# Designing a nanobody against protein C10

The target is protein C10 from the plant bug Lygus hesperus, possibly a single domain of it. The site is a largely helical surface that mixes nonpolar side chains with polar and charged ones. The binder is a 118-residue nanobody, with loops CDR1, CDR2 and CDR3.

Target sequence: MMSDPSIFTPETARAALNAILEALEQEDNAVKINEAKVGAGNDMLKVMQYVFPLIVQVEMDVIKKFGFTDTREGIIQFTQLIVSLEKEDDIVADLHSQVRGYYLPPVTISNDMGL

Starting nanobody: QVQLVETGGGLVQPGGSLKLSCAASGSSYIILIVGWYRQAPGKQRELVATMFGISFALSEDSVKGRFTISRDNAKNTVYLQMNSLKPEDTAVYYCNANLWGDILRDYWGQGTQVTVSS

Predicted complex (target, then binder):
Amino acid sequence: MMSDPSIFTPETARAALNAILEALEQEDNAVKINEAKVGAGNDMLKVMQYVFPLIVQVEMDVIKKFGFTDTREGIIQFTQLIVSLEKEDDIVADLHSQVRGYYLPPVTISNDMGL
Amino acid sequence: QVQLVETGGGLVQPGGSLKLSCAASGSSYIILIVGWYRQAPGKQRELVATMFGISFALSEDSVKGRFTISRDNAKNTVYLQMNSLKPEDTAVYYCNANLWGDILRDYWGQGTQVTVSS
């Protein structure tokens, strides 16, 4: 099981984040996400309750291919590694911002506000 | 600050049921992740169940099919329904939350004792 942060590099982080973005764009996921967004409307509470879990489910499915467990602990560990790498790699930061943009408004994406 | 308080623990016979509650209070916030953990005497704290938002819930293998996590946003409360309880489920149960704005910071309750014994 891959959980050693000393071997998680910016290159691996970029690959994982790109894979997440590609998975989010697949038709089945895009339809579900769009339906949840329409149902939530302009209500941020509903976005967090209905859209956020769909994004997390896609993230968990993808990161297990990169050695993380598909559990709460796995997604938190993944995110902690990504956040630490953002400080060193602007591309990692940009890709992670794009993932968070699925459920966060642009003005708040630069903070530690999501997975 | 978010305050988490667990209730609903107690003594129950094997095969019985309990419903734990975790009330969240404090400033306005959006809870993104809610979890239940337990710690038996002499053991490490372990995750039991997690819920992301309102639609994505996971239960650990040891309790799958017996324990159900749920939430009531109107009351700002999270629940753990525990059925078919076994002596092995005896532990202090803690609720945990991660919030929008700092998803990596955990907020913990003080715990509630569950004892399953004849």

Residues are numbered sequentially along each chain, without an antibody numbering scheme. All structures and binding effects here, however reasonable they look, are computed rather than measured. Each mutant is made from the best design so far and compared with it, and substitutions always refer to the binder.

## The loops across the helical face

The first mutant combines I30→R and I54→L, and comes out far behind in the prediction. Binder I30 rests against target L45, while I54 lies along target Q49 and Y50 and makes a backbone hydrogen bond with Q49. The mutant has no dependable docking position. A charge beside a leucine may be unfavorable, but the two substitutions cannot be separated.

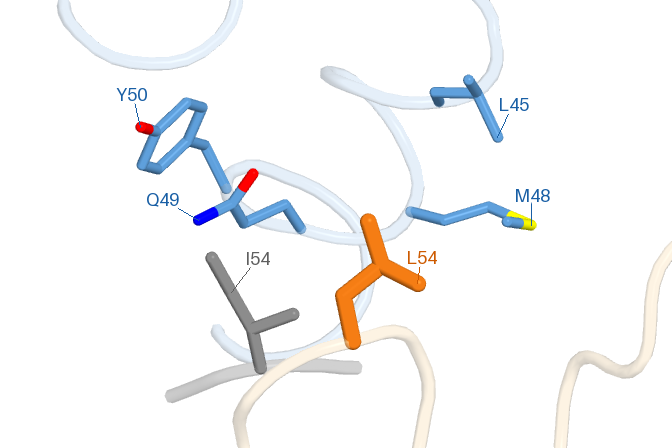
I54→L near target L45, M48, Q49 and Y50, with the old side chain gray, the new one orange and target residues blue. The close-ups each come from a single predicted structure, whose polar contacts are dashed; the discussion ignores those that don't recur across predictions.

With I103→T, the prediction puts the mutant far behind. This CDR3 isoleucine meets G114 and L115 at the target's C-terminus. Threonine is smaller and more polar, so it may cover them poorly, and no reliable complex emerges.

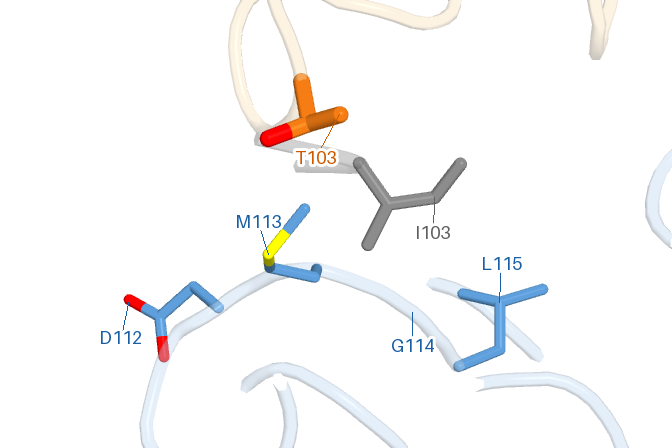
I103→T laid onto the earlier pose, beside target D112, M113, G114 and L115.

The CDR2 pair I54→Y and L58→F also comes out far behind in the prediction. Aromatic rings replace the isoleucine at target Q49 and Y50 and a leucine that only grazes target M60 and D70. The binder's placement becomes uncertain, so neither ring can be singled out.

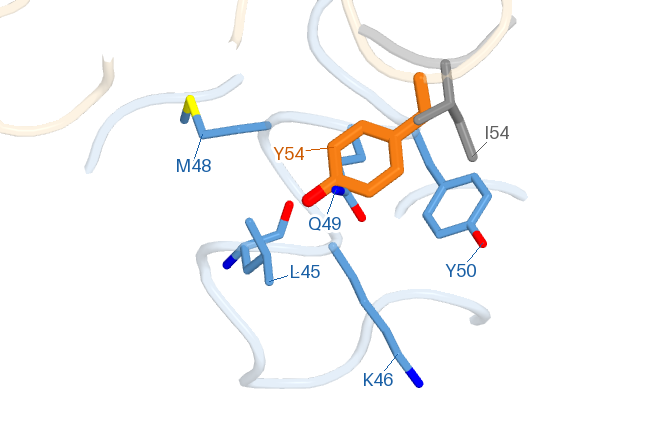
I54→Y laid onto the earlier pose, near target L45, M48, Q49 and Y50.

Together, F56→L and L58→K come out behind in the prediction. The binder's F56 ring spans target V56, Q57 and M60, a surface that leucine might cover less fully. With a charge added at 58 and no trustworthy model of the complex, that remains conjecture.

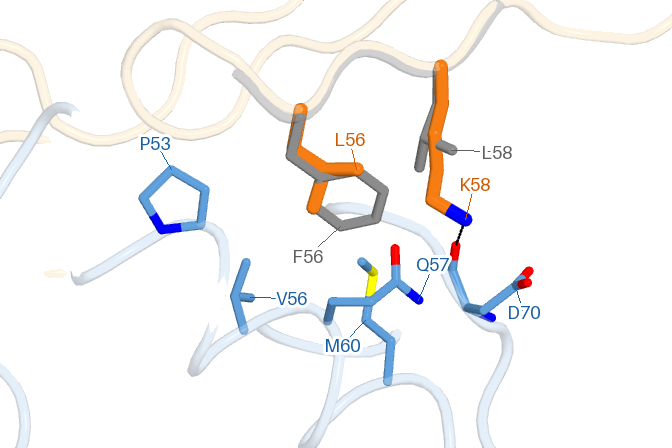
F56→L and L58→K beside target P53, V56, Q57, M60 and D70.

A mutant carrying L32→F and N96→H falls far behind in the prediction. Binder L32 contacts target M48 and F52, and binder N96 hydrogen-bonds to target R72. Both replacements are bulkier and could crowd their partners, but the docking is too uncertain to tell.

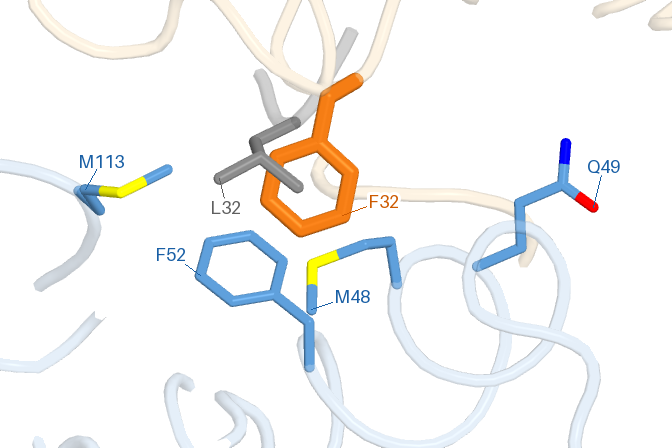
L32→F laid onto the earlier pose, near target M48, Q49, F52 and M113.

F52→L alone comes out far behind in the prediction. The binder's F52 sits centrally, among the target's own F52, P53, V56, M60, R72 and I75. Leucine yields no settled complex, which suggests that this spot needs the breadth of a ring as well as nonpolar character.

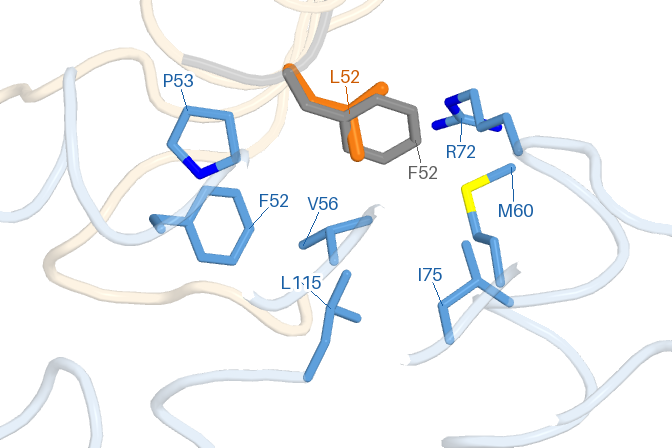
Binder F52→L laid onto the earlier pose, among target F52, P53, V56, M60, R72 and I75.

The prediction places G101→L behind. Binder G101 only brushes target D112 and M113, and the leucine mutant cannot be positioned reliably. Glycine may permit a turn in CDR3 that a side chain hinders. None of these substitutions is kept.

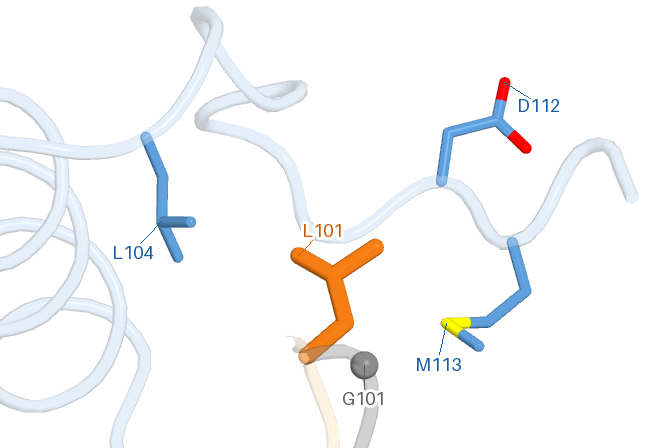
G101→L near target L104, D112 and M113.

## CDR3 and CDR1 around target M48 and R72

W100→Y comes out ahead in the prediction and is carried forward. The tryptophan touches target M44, M48, L104 and M113. Tyrosine keeps the methionines but gives up target L104, and binder L104 loses target Q80. These losses do not explain the gain, though a smaller ring may sit more easily here.

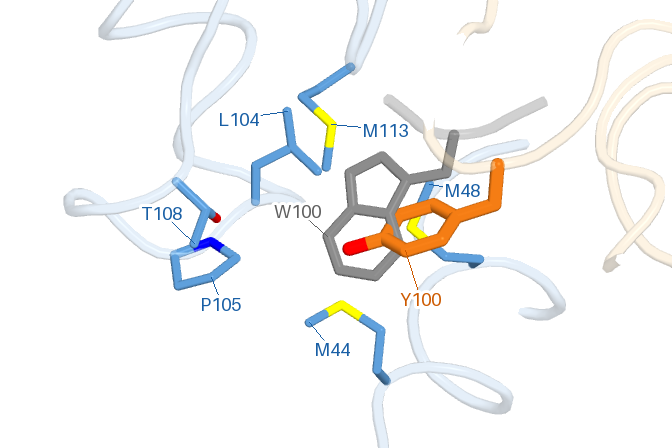
W100→Y among target M44, M48, L104 and M113.

Next, I103→L lands far behind in the prediction. Binder I103 now contacts target F52, M113 and G114, with a backbone hydrogen bond to D112. Leucine has the same size but branches differently, and gives no convincing complex. Taken with the threonine result, this suggests that isoleucine's shape and nonpolar surface both matter.

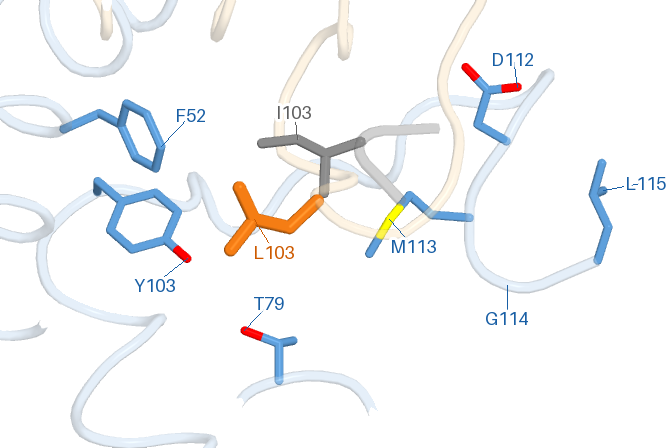
I103→L near target F52, T79, D112, M113 and G114.

For G35→Q, the mutant comes out far behind in the prediction. Binder G35 makes only glancing contact with target R72, which binder Y37, N96, N98 and D106 engage in the starting design. Glutamine may intrude on that polar network, although the resulting arrangement is unresolved.

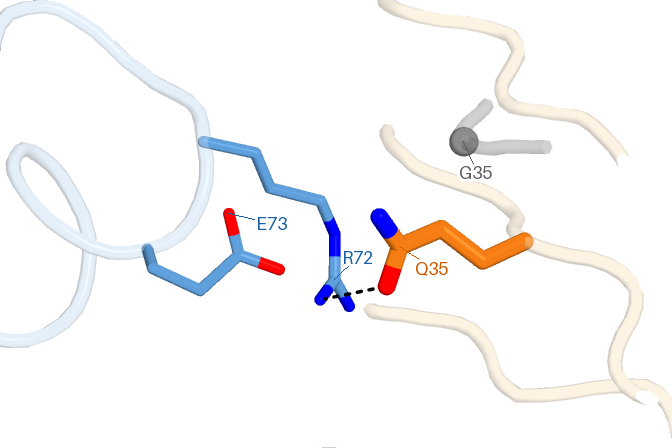
G35→Q beside target R72 and E73.

L32→A comes out far ahead in the prediction and joins the best design so far. Alanine keeps target F52 but relinquishes M48, which binder I30 now reaches. Binder Y37 gains packing against target R72, and binder Y100 against target F52. A close approach of like charges, binder D102 and target D112, disappears, as do contacts from binder F52 to target I75 and binder I103 to target F52. Removing bulk seems to let the surrounding loops settle better.

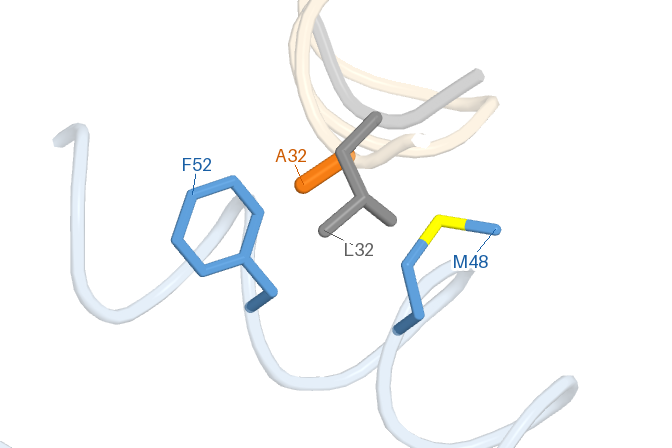
L32→A beside target M48 and F52.

## CDR2 and its neighbors along the helix bearing target Q49

Combining I54→F with Y100→V puts the mutant ahead in the prediction, and both are kept. Position 54 moves from target Q49 and Y50 to L45, M48 and Q49, and its backbone hydrogen bond switches to M48. Binder S55 now bonds to the backbone of target Q49.

Binder V100 retains target M44 and M48 but loses the tyrosine's contacts with F52, Y103 and L104, including a hydrogen bond to the Y103 backbone. Binder I30 leaves target M48, and binder I33 and F52 leave target F52. This mutant alone cannot apportion the gain.

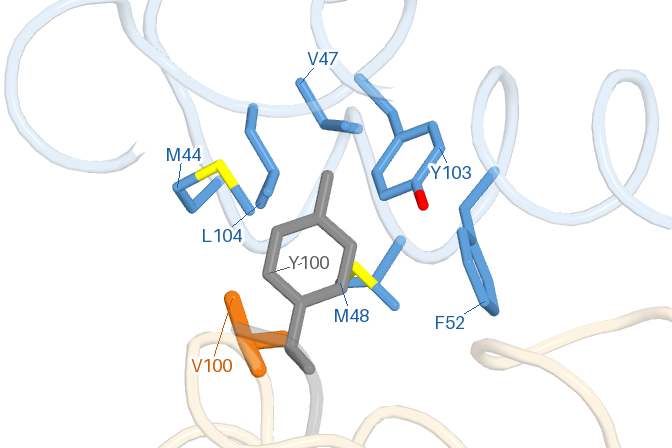
Y100→V among target M44, M48, F52, Y103 and L104.

F54→M comes out behind in the prediction. Methionine returns to target Q49 and Y50, the backbone bond reverts to Q49, and binder S55 loses its hydrogen bond. Binder F52 trades target R72 for target F52 and P53. A flexible chain apparently cannot hold the loop where the ring does.

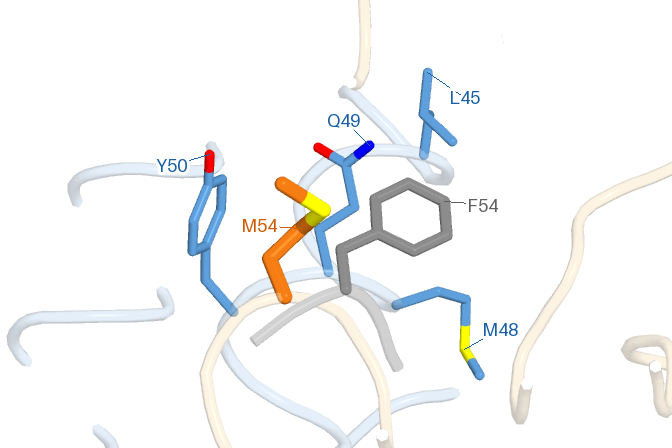
F54→M beside target L45, M48, Q49 and Y50.

The prediction leaves the double mutant G53→F and N98→W far behind. Binder G53 lies just against target M48, F52 and P53, while binder N98 hydrogen-bonds to target R72. Either large ring could obstruct the fit, and no credible complex is available to distinguish them.

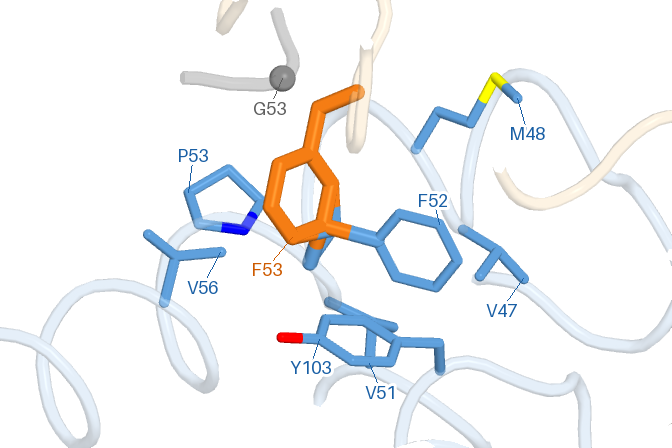
G53→F near target M48, F52, P53 and V56.

L58→K with L99→P comes out ahead in the prediction, and both are carried forward. Lysine keeps leucine's contact with target M60 and reaches D70, whose negative charge may suit it. Binder position 99 has no lasting target contact before or after, so proline could act through loop shape. Binder I30 and I33 regain target M48 and F52, respectively, and binder L47 meets target E73. Neither substitution is isolated, and K58 also appeared in the unfavorable pairing with F56→L.

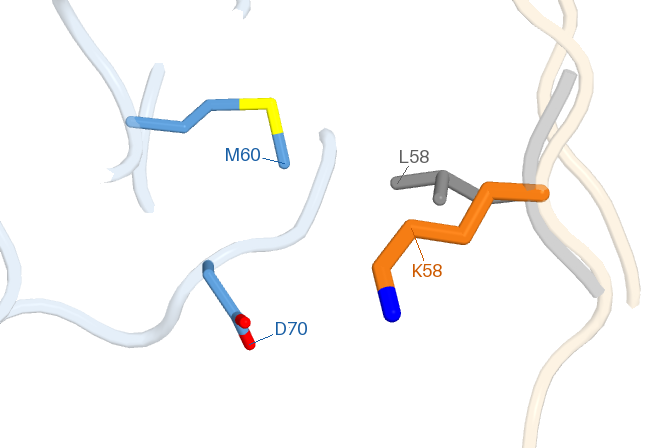
L58→K beside target M60 and D70.

Reversing an earlier substitution, F54→I comes out far behind in the prediction. Like methionine, isoleucine shifts to target Q49 and Y50, and the binder's S55 hydrogen bond is lost. Binder L47 and F56 lose target E73 and P53, respectively. Gains elsewhere, including a bond from binder K58 to the backbone of target D70, do not compensate. This supports a contribution from phenylalanine itself.

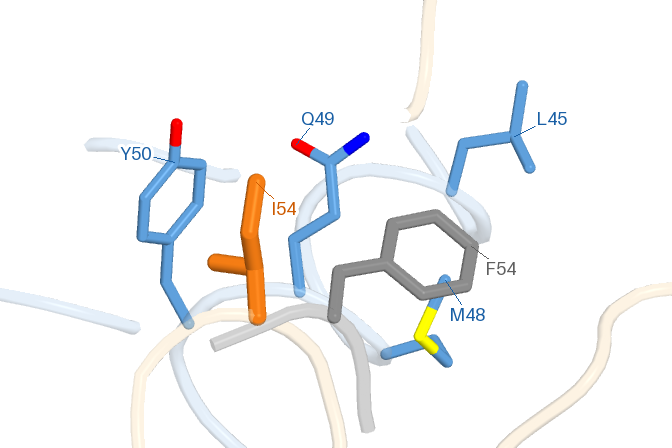
F54→I beside target L45, M48, Q49 and Y50.

Pairing G53→Y with F54→M leaves the mutant far behind in the prediction, with no well-defined docking. It removes the ring from target L45 and M48, already unfavorable alone, and adds bulk where glycine skims target M48, F52 and P53. The larger setback suggests that binder position 53 has little room.

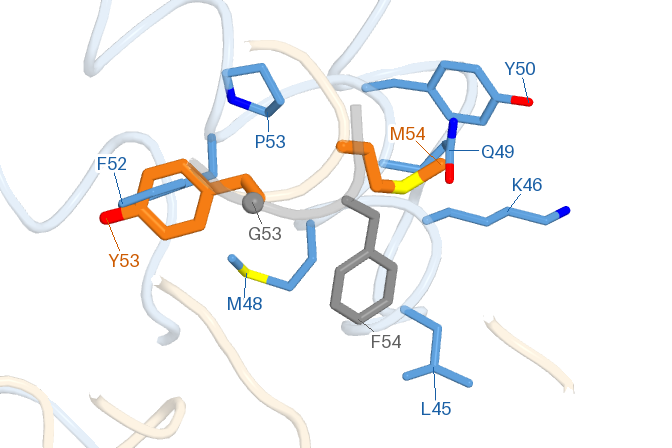
G53→Y and F54→M laid onto the earlier pose, near target L45, M48, Q49, F52 and P53.

I33→L comes out far behind in the prediction. Binder I33 contacts both target F52 and R72, linking the nonpolar patch to the polar network. The mutant cannot be placed with assurance, perhaps because moving the branch point spoils a close fit.

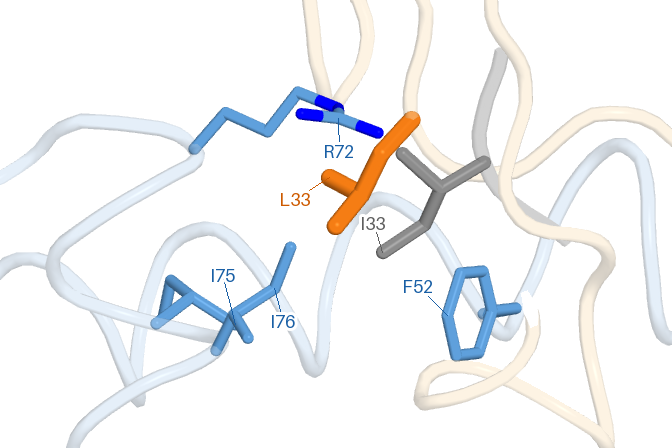
I33→L near target F52, R72, I75 and I76.

## What the target wants from a binder

The best design overall differs from the start by L32→A, I54→F, L58→K, L99→P and W100→V. It comes out far ahead of the start in the prediction, with a confidently modelled interface.

Final nanobody: QVQLVETGGGLVQPGGSLKLSCAASGSSYIIAIVGWYRQAPGKQRELVATMFGFSFAKSEDSVKGRFTISRDNAKNTVYLQMNSLKPEDTAVYYCNANPVGDILRDYWGQGTQVTVSS

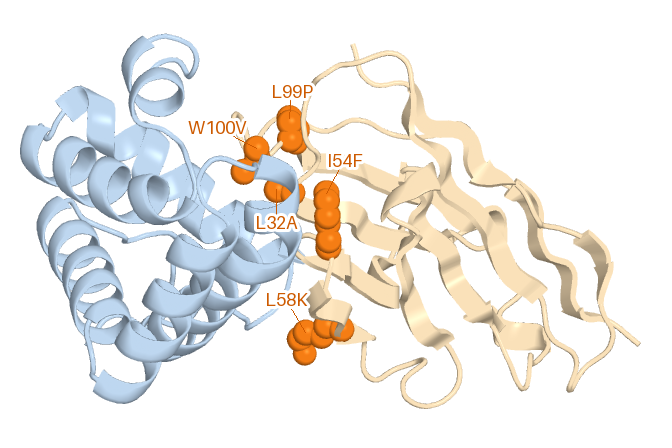
The final complex, with the target pale blue, the binder pale orange and side chains that differ from the start as orange spheres.

The predictions favor phenylalanines in CDR2: binder F52 against target V56, M60 and R72, and binder F54 against target L45, M48 and Q49. Binder F56 covers target P53, V56, Q57 and M60, although it was never changed alone. They also favor keeping target R72 surrounded by hydrogen bonds from binder Y37, N96 and N98 and a salt bridge from binder D106.

Nearby, the preferred binder side chains are alanine at 32, something smaller than tryptophan at 100, and isoleucine at 33 and 103, the latter now against target T79. K58 and P99 are supported only as a pair. The predictions argue against adding bulk at binder glycines 35, 101 and probably 53, and against treating leucine as interchangeable with isoleucine or with the central phenylalanine.